Scientist: The target is the ribonuclease P protein component from Bacteroidota: MWIEKTIPIKMNKVSTLNRLKGKELIDALFRKGTVRRSKHLLLKVLEAKESETVLYVGVSVPKRNFKRAVDRNKIKRQLRIALKNAEENIPFSGACMLIYTGRKHPLTSELVEGVKELFGQSNSVD

The starting minibinder is: QSEAEKIHEEFVDFFMAYAEIFGDPSDEEIRSFLRDFLENDYGLNDYGDYLSKEEFEEIFKEAKKIKENY

A model of the two together, with the target as the first chain:
Amino acid sequence: MWIEKTIPIKMNKVSTLNRLKGKELIDALFRKGTVRRSKHLLLKVLEAKESETVLYVGVSVPKRNFKRAVDRNKIKRQLRIALKNAEENIPFSGACMLIYTGRKHPLTSELVEGVKELFGQSNSVD
Amino acid sequence: QSEAEKIHEEFVDFFMAYAEIFGDPSDEEIRSFLRDFLENDYGLNDYGDYLSKEEFEEIFKEAKKIKENY
Repeated sequence: MWIEKTIPIKMNKVSTLNRLKGKELIDALFRKGTVRRSKHLLLKVLEAKESETVLYVGVSVPKRNFKRAVDRNKIKRQLRIALKNAEENIPFSGACMLIYTGRKHPLTSELVEGVKELFGQSNSVD
Repeated sequence: QSEAEKIHEEFVDFFMAYAEIFGDPSDEEIRSFLRDFLENDYGLNDYGDYLSKEEFEEIFKEAKKIKENY
């Protein structure tokens, strides 16, 4: 009987979320991090060693798509909500930057789905 | 949409996020950032795999315009 041998191990490494800070870390993230993509979202990831338990998170909404700060701040808040909703599915620690690339105001539910997709991807390192 | 156009759009989005944090990168820092972006995210060791030299310079010029609008 195969039932107990095949119990899926859901390795939910739950990293504690904290605000991304530090110019050296952010510079390294942009220059050396790996990219993950979903609809209207980009994620740069710089993974820490497995012993680390914190994921430092930044969010960004490009000015070229939303010229008013109030609109960008609203979307940034939605991105942070989406990250909190996906928190249980974060399989890594380190640093990341989540960028909204859409040109229309998103629904928060769309962002939640997209963030969960991004965290479900593995790094495509060659 | 061509691979070069996809690379261009992604670079602009990443560069805008970078410039918002770092303010006023020099021309040399912009070129370095673009080169690192191409090498790290697309595996380009030179400009020939996805971008021509002209396309690289066009992306660089757009990044400079973004900087000037800050």

Colleague: All structures and changes in binding here are predicted, not measured.

Scientist: What happens in the first round, with p.Glu10Leu + p.Phe33His in the binder?

Colleague: In helix 1, Glu10 lies against target Leu42 and forms a salt bridge with Arg37. In helix 2, Phe33 rests on target Phe30 and Arg31. The variant ranks worse, with no reliable binding pose. Losing either the charge pair or the hydrophobic ring could be responsible.

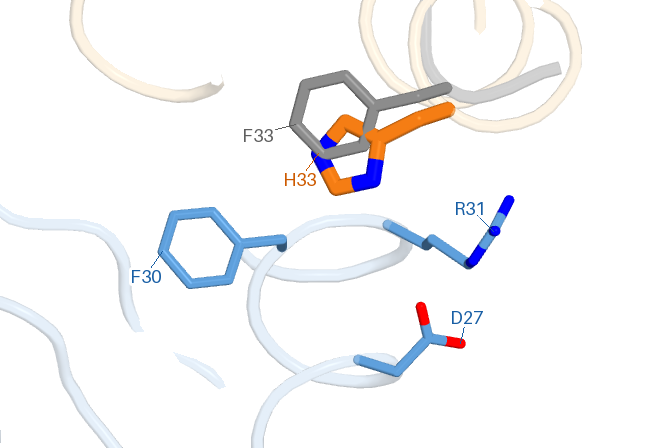
The p.Phe33His site near target Asp27, Phe30 and Arg31, with the old side chain gray, the new one orange and target residues blue. The close-ups each come from a single predicted structure, whose polar contacts are dashed; the text follows the consensus of the predictions, so the two can differ.

Scientist: And p.Phe33Asn alone?

Colleague: This replaces the same ring on target Phe30 and Arg31. The modelled interaction gets weaker, and the pose is again uncertain. A small polar amide probably cannot cover Phe30 as phenylalanine does.

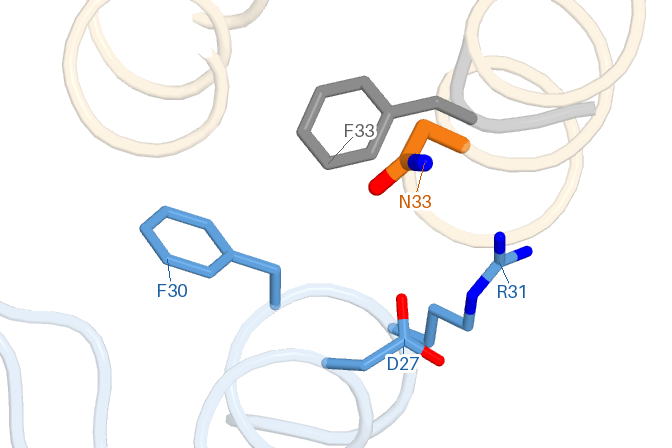
The p.Phe33Asn mutation beside target Asp27, Phe30 and Arg31.

Scientist: What about p.Glu29Gln + p.Asn40Trp, both in helix 2?

Colleague: Glu29 only grazes target Arg31, while Asn40 contacts Lys32 and hydrogen-bonds to the Gly33 backbone. This is a poorer predicted binder, with no dependable placement. Tryptophan may be too bulky so near the target backbone, though the lost charge could also matter.

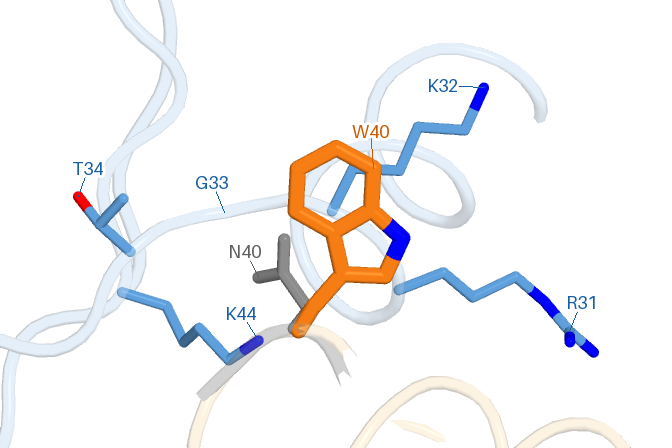
The p.Asn40Trp site with target Arg31, Lys32, Gly33, Thr34 and Lys44.

Scientist: How does p.Ala17Met fare?

Colleague: Ala17, in helix 1, sits against target Phe30 and Ile99. The mutant is predicted to bind more weakly, and its position on the target is unclear. The space seems too tight for a long side chain.

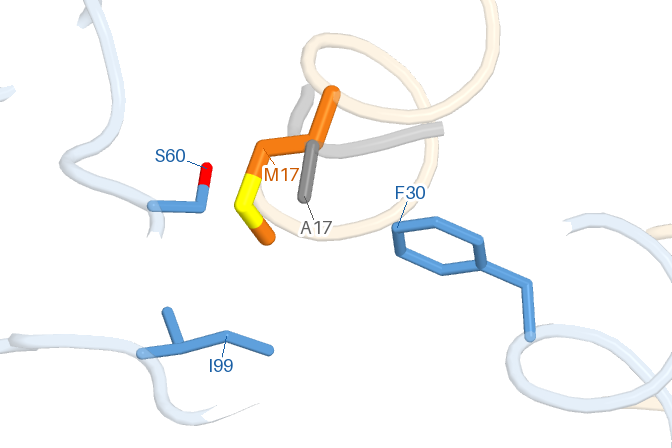
The p.Ala17Met mutation near target Phe30, Ser60 and Ile99.

Scientist: And p.Val12Ser?

Colleague: Val12, also in helix 1, leans on target Arg64. The ranking is about the same. Serine hardly reaches Arg64, suggesting that this contact contributes little. The starting design remains the parent.

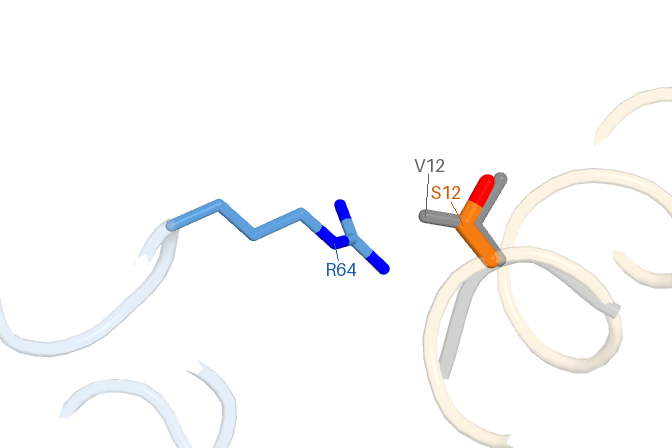
The p.Val12Ser mutation next to target Arg64.

Scientist: What does p.Asp13Ser + p.Ser32Glu do?

Colleague: Asp13, in helix 1, touches target Pro62 and Thr101 and pairs with Arg64. Ser32, in helix 2, hydrogen-bonds to target Arg31. Predicted binding is essentially unchanged. Ser13 only brushes target Leu42, Ile99 and Thr101, and binder Ala17 loses Ile99. However, binder Glu32 and Glu62 form salt bridges with Arg31 and Arg64 respectively, so gains may offset losses.

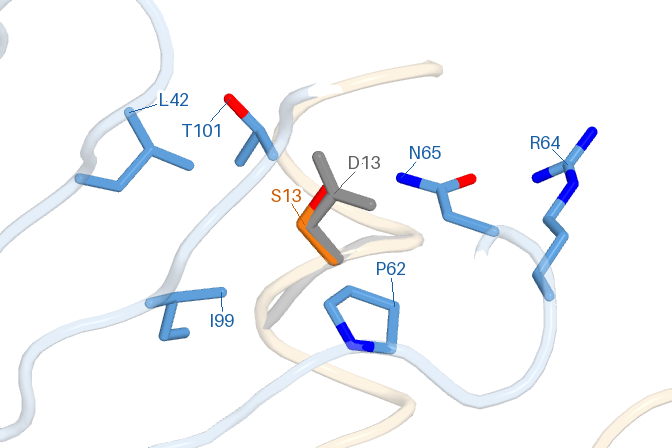
The p.Asp13Ser site among target Leu42, Pro62, Arg64, Asn65, Ile99 and Thr101.

Scientist: What about p.Ala17Pro?

Colleague: This swaps out the methyl group on target Phe30 and Ile99. The modelled interaction holds about level. Proline keeps Phe30 and trades Ile99 for Ser60. Although it often strains helices, it is compact, which may explain why it is tolerated where methionine is not.

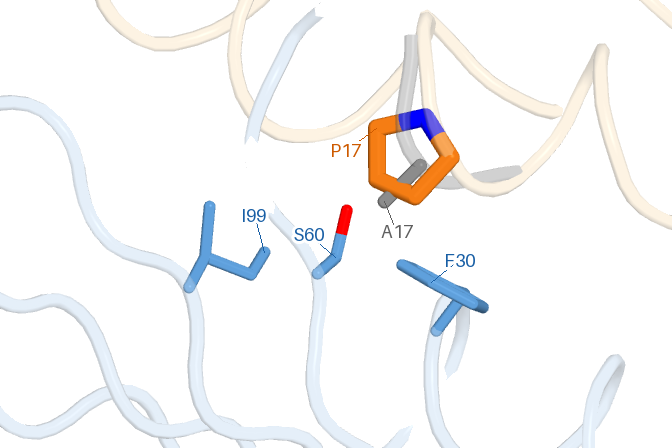
The p.Ala17Pro mutation with target Phe30, Ser60 and Ile99.

Scientist: And p.Asp13Ser + p.Asp36Asn?

Colleague: Asp13 pairs with target Arg64, and Asp36, in helix 2, both lies against and pairs with target Arg31. The result is a better predicted binder and becomes the parent. Ser13 makes only glancing contacts, Asn36 stays against Arg31, and binder Glu62 takes over the bridge to Arg64. Binder Tyr18 and Phe33 lose Arg31, and Tyr18 stops packing against target Asp27. These contacts don't explain the gain, and neither mutation appears alone.

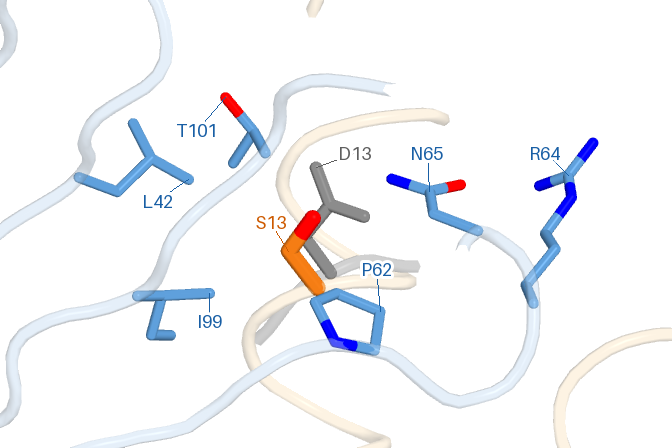
The p.Asp13Ser site with target Leu42, Pro62, Arg64, Asn65, Ile99 and Thr101.

Scientist: How about p.Phe22Val + p.Tyr42Thr?

Colleague: Phe22, in the loop after helix 1, covers target Lys23, Ile26 and Asp27. Tyr42, in helix 2, now just skims target Arg37. The pair ranks worse, and no trustworthy pose emerges. Valine probably covers too little of Phe22's patch, but the loss of either ring could contribute.

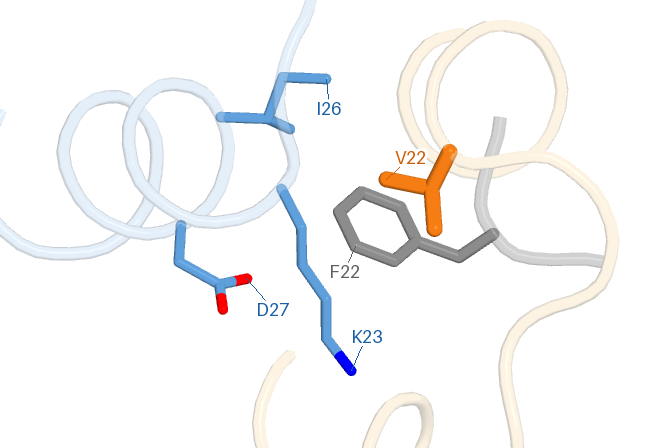
The p.Phe22Val site facing target Lys23, Ile26 and Asp27.

Scientist: What comes of p.Lys6Tyr + p.Val12Tyr?

Colleague: Lys6, in helix 1, has no lasting target contact, and Val12 rests on target Arg64. The modelled interaction gets weaker. Tyr6 makes no stable contact either, and Tyr12 lies on Arg64, whose salt bridge to binder Glu62 disappears. The ring may disturb that pairing, though Tyr6 could share the blame.

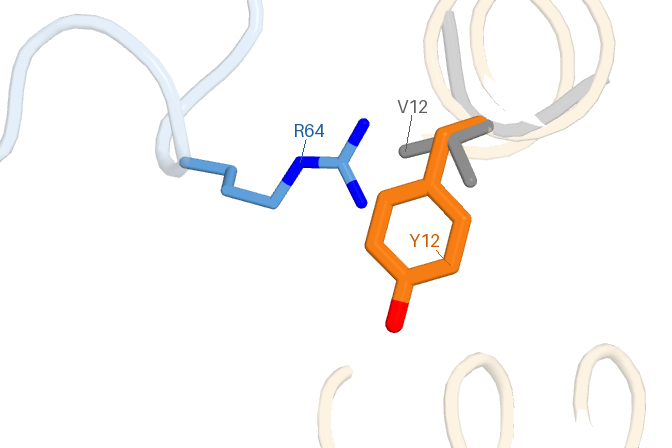
The p.Val12Tyr site beside target Arg64.

Scientist: And p.Pro25Leu?

Colleague: Pro25 sits in the loop between helices 1 and 2, without consistent target contact. The mutant is predicted to bind far more tightly and becomes the parent. Leucine also stays off the target, but binder Tyr18 packs against target Asp27 again. Freeing the loop from proline may let the helices settle better, although the contacts alone don't explain so large a gain.

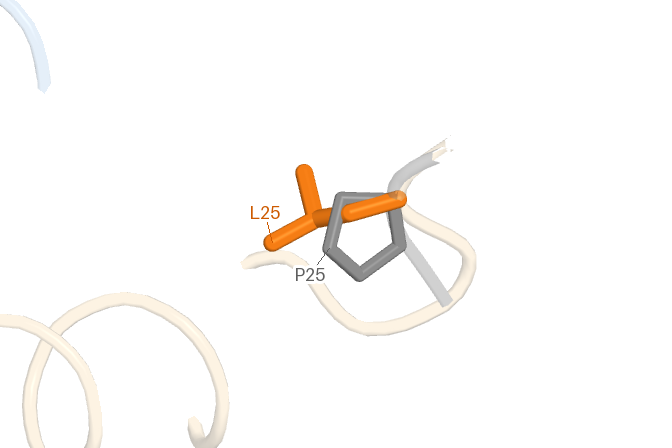
The p.Pro25Leu mutation, with no target residue near enough to draw.

Scientist: What happens with p.Phe14Val + p.Asn40Ser?

Colleague: Phe14, in helix 1, nestles among target Phe30, Val35, Leu42, Lys44 and Ile99. Asn40 touches target Lys32 and bonds to the Gly33 backbone. This is a far poorer predicted binder. Val14 reaches only Phe30, Ser40 scarcely meets Gly33, and binder Asn36 loses its packing and backbone hydrogen bond with target Arg31. An underfilled hydrophobic pocket and lost polar anchoring probably both contribute.

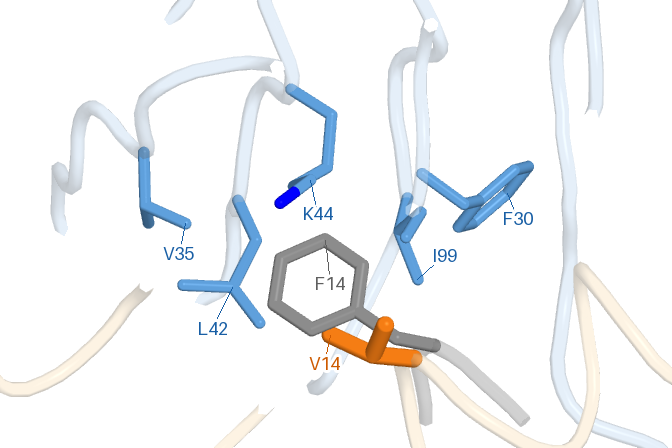
The p.Phe14Val site among target Phe30, Val35, Leu42, Lys44 and Ile99.

Scientist: And p.Met16Leu?

Colleague: Met16, in helix 1, stretches along target Pro62, Lys63 and Arg64. The variant ranks worse. Leucine retains only Pro62, and binder Glu9 loses a salt bridge with target Arg103. The shorter, branched side chain seems less able to follow this target loop.

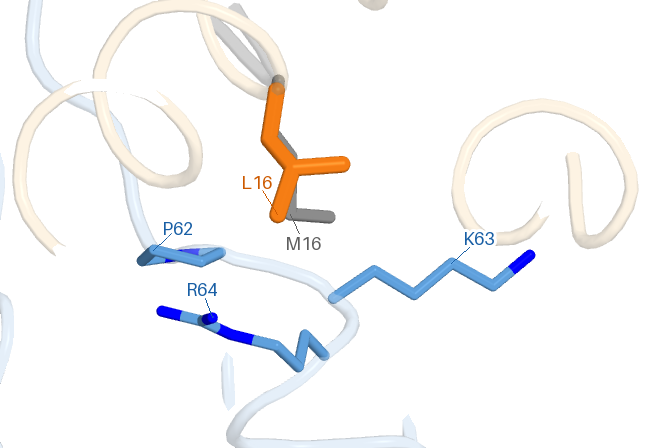
The p.Met16Leu mutation by target Pro62, Lys63 and Arg64.

Scientist: What about p.Val12Thr + p.Asp41Val?

Colleague: Val12 contacts target Arg64, while Asp41, in helix 2, touches target Val35 and forms a salt bridge with Lys44. Predicted binding barely moves, so the parent stays. Thr12 keeps Arg64 and Val41 keeps Val35. Binder Asn40 gains a hydrogen bond to Lys44, perhaps compensating for the lost bridge.

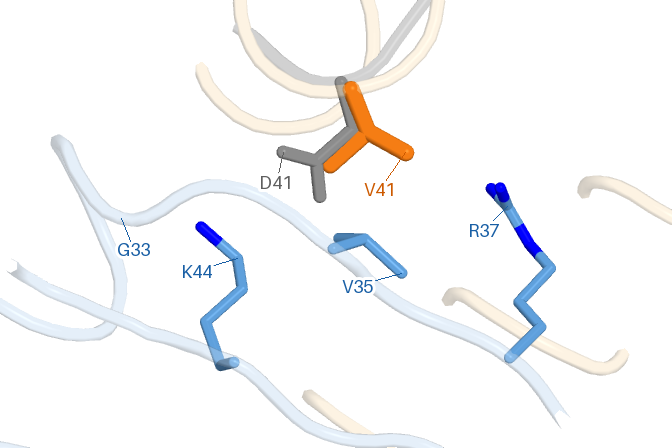
The p.Asp41Val site near target Gly33, Val35, Arg37 and Lys44.

Scientist: How does p.Glu3Leu + p.Met16Glu fare?

Colleague: Glu3, early in helix 1, has no regular target contact, and Met16 runs along target Pro62, Lys63 and Arg64. The modelled interaction gets stronger, making this the parent. Leu3 stays clear of the target. Glu16 keeps Pro62, hydrogen-bonds to the backbone of Lys63 and Arg64, and forms a salt bridge with Arg64. That arginine also gains a hydrogen bond from binder Ser13 while releasing binder Glu62. An unbranched acid plausibly suits this basic loop, though Leu3 may contribute too.

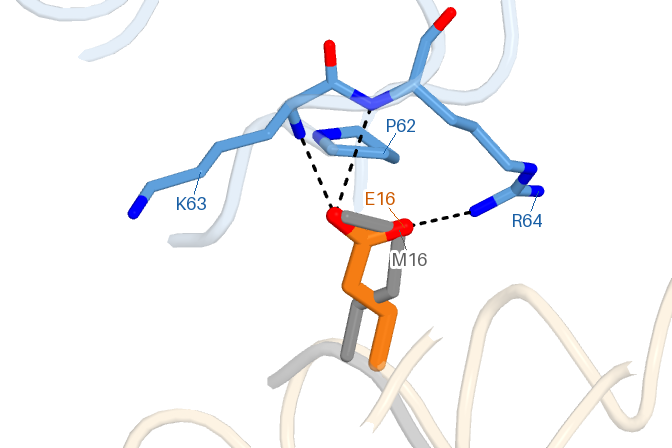
The p.Met16Glu site with target Pro62, Lys63 and Arg64.

Scientist: And p.Glu20Asp + p.Tyr70Trp?

Colleague: Glu20, in helix 1, lightly touches target Ser60 and Lys76, and the terminal Tyr70 rests on target Lys63. The variant is predicted to bind more weakly. Asp20 has no persistent contact, while Trp70 still meets Lys63. The shorter acid may fall short of Lys76, but the larger ring's effect cannot be separated.

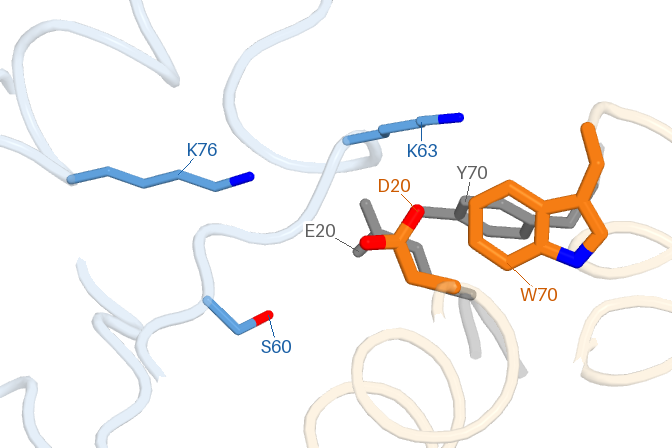
The p.Glu20Asp + p.Tyr70Trp mutations with target Ser60, Lys63 and Lys76.

Scientist: Which design is best overall?

Colleague: The one carrying p.Glu3Leu + p.Asp13Ser + p.Met16Glu + p.Pro25Leu + p.Asp36Asn. It ranks far better than the start, with a confidently predicted interface. Its sequence is: QSLAEKIHEEFVSFFEAYAEIFGDLSDEEIRSFLRNFLENDYGLNDYGDYLSKEEFEEIFKEAKKIKENY

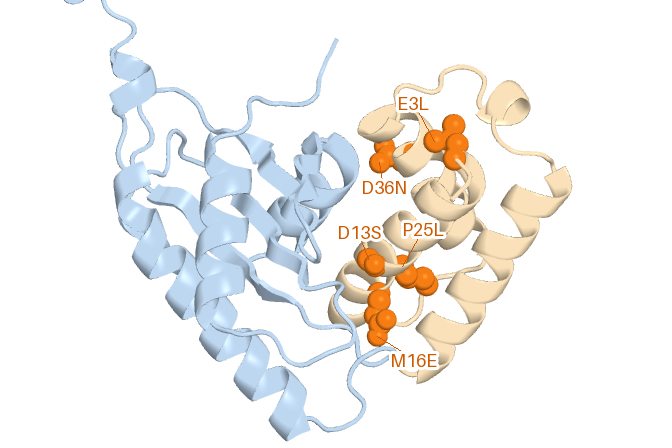
The final complex, with the target pale blue, the binder pale orange and side chains that differ from the start as orange spheres.

Scientist: So what does this target want from a binder?

Colleague: The predictions favor a hydrophobic center around target Phe30, with binder Phe14 filling the adjacent pocket, Tyr18 and Phe33 alongside, and a compact residue at 17. Binder Ile21 and Phe22 extend that cover over target Ile26.

Around it, they favor well-placed polar groups. Binder Glu16 and Ser13 engage the target's Arg64 loop, Glu10 pairs with target Arg37, and Asn36 and Asn40 hydrogen-bond to the target backbone at Arg31 and Gly33. Not every salt bridge is needed, since the acids at binder positions 13, 36 and 41 can be replaced in some combinations. Away from the interface, leucine is favored over proline at 25, and small residues are tolerated at 12.

The predictions argue against a long side chain at 17, leucine at 16 and a small polar residue at 33. Less certainly, because the mutations come in pairs, they also disfavor shrinking Phe14 or Phe22, replacing Glu10 or Asn40, shortening Glu20 and adding bulk at 12.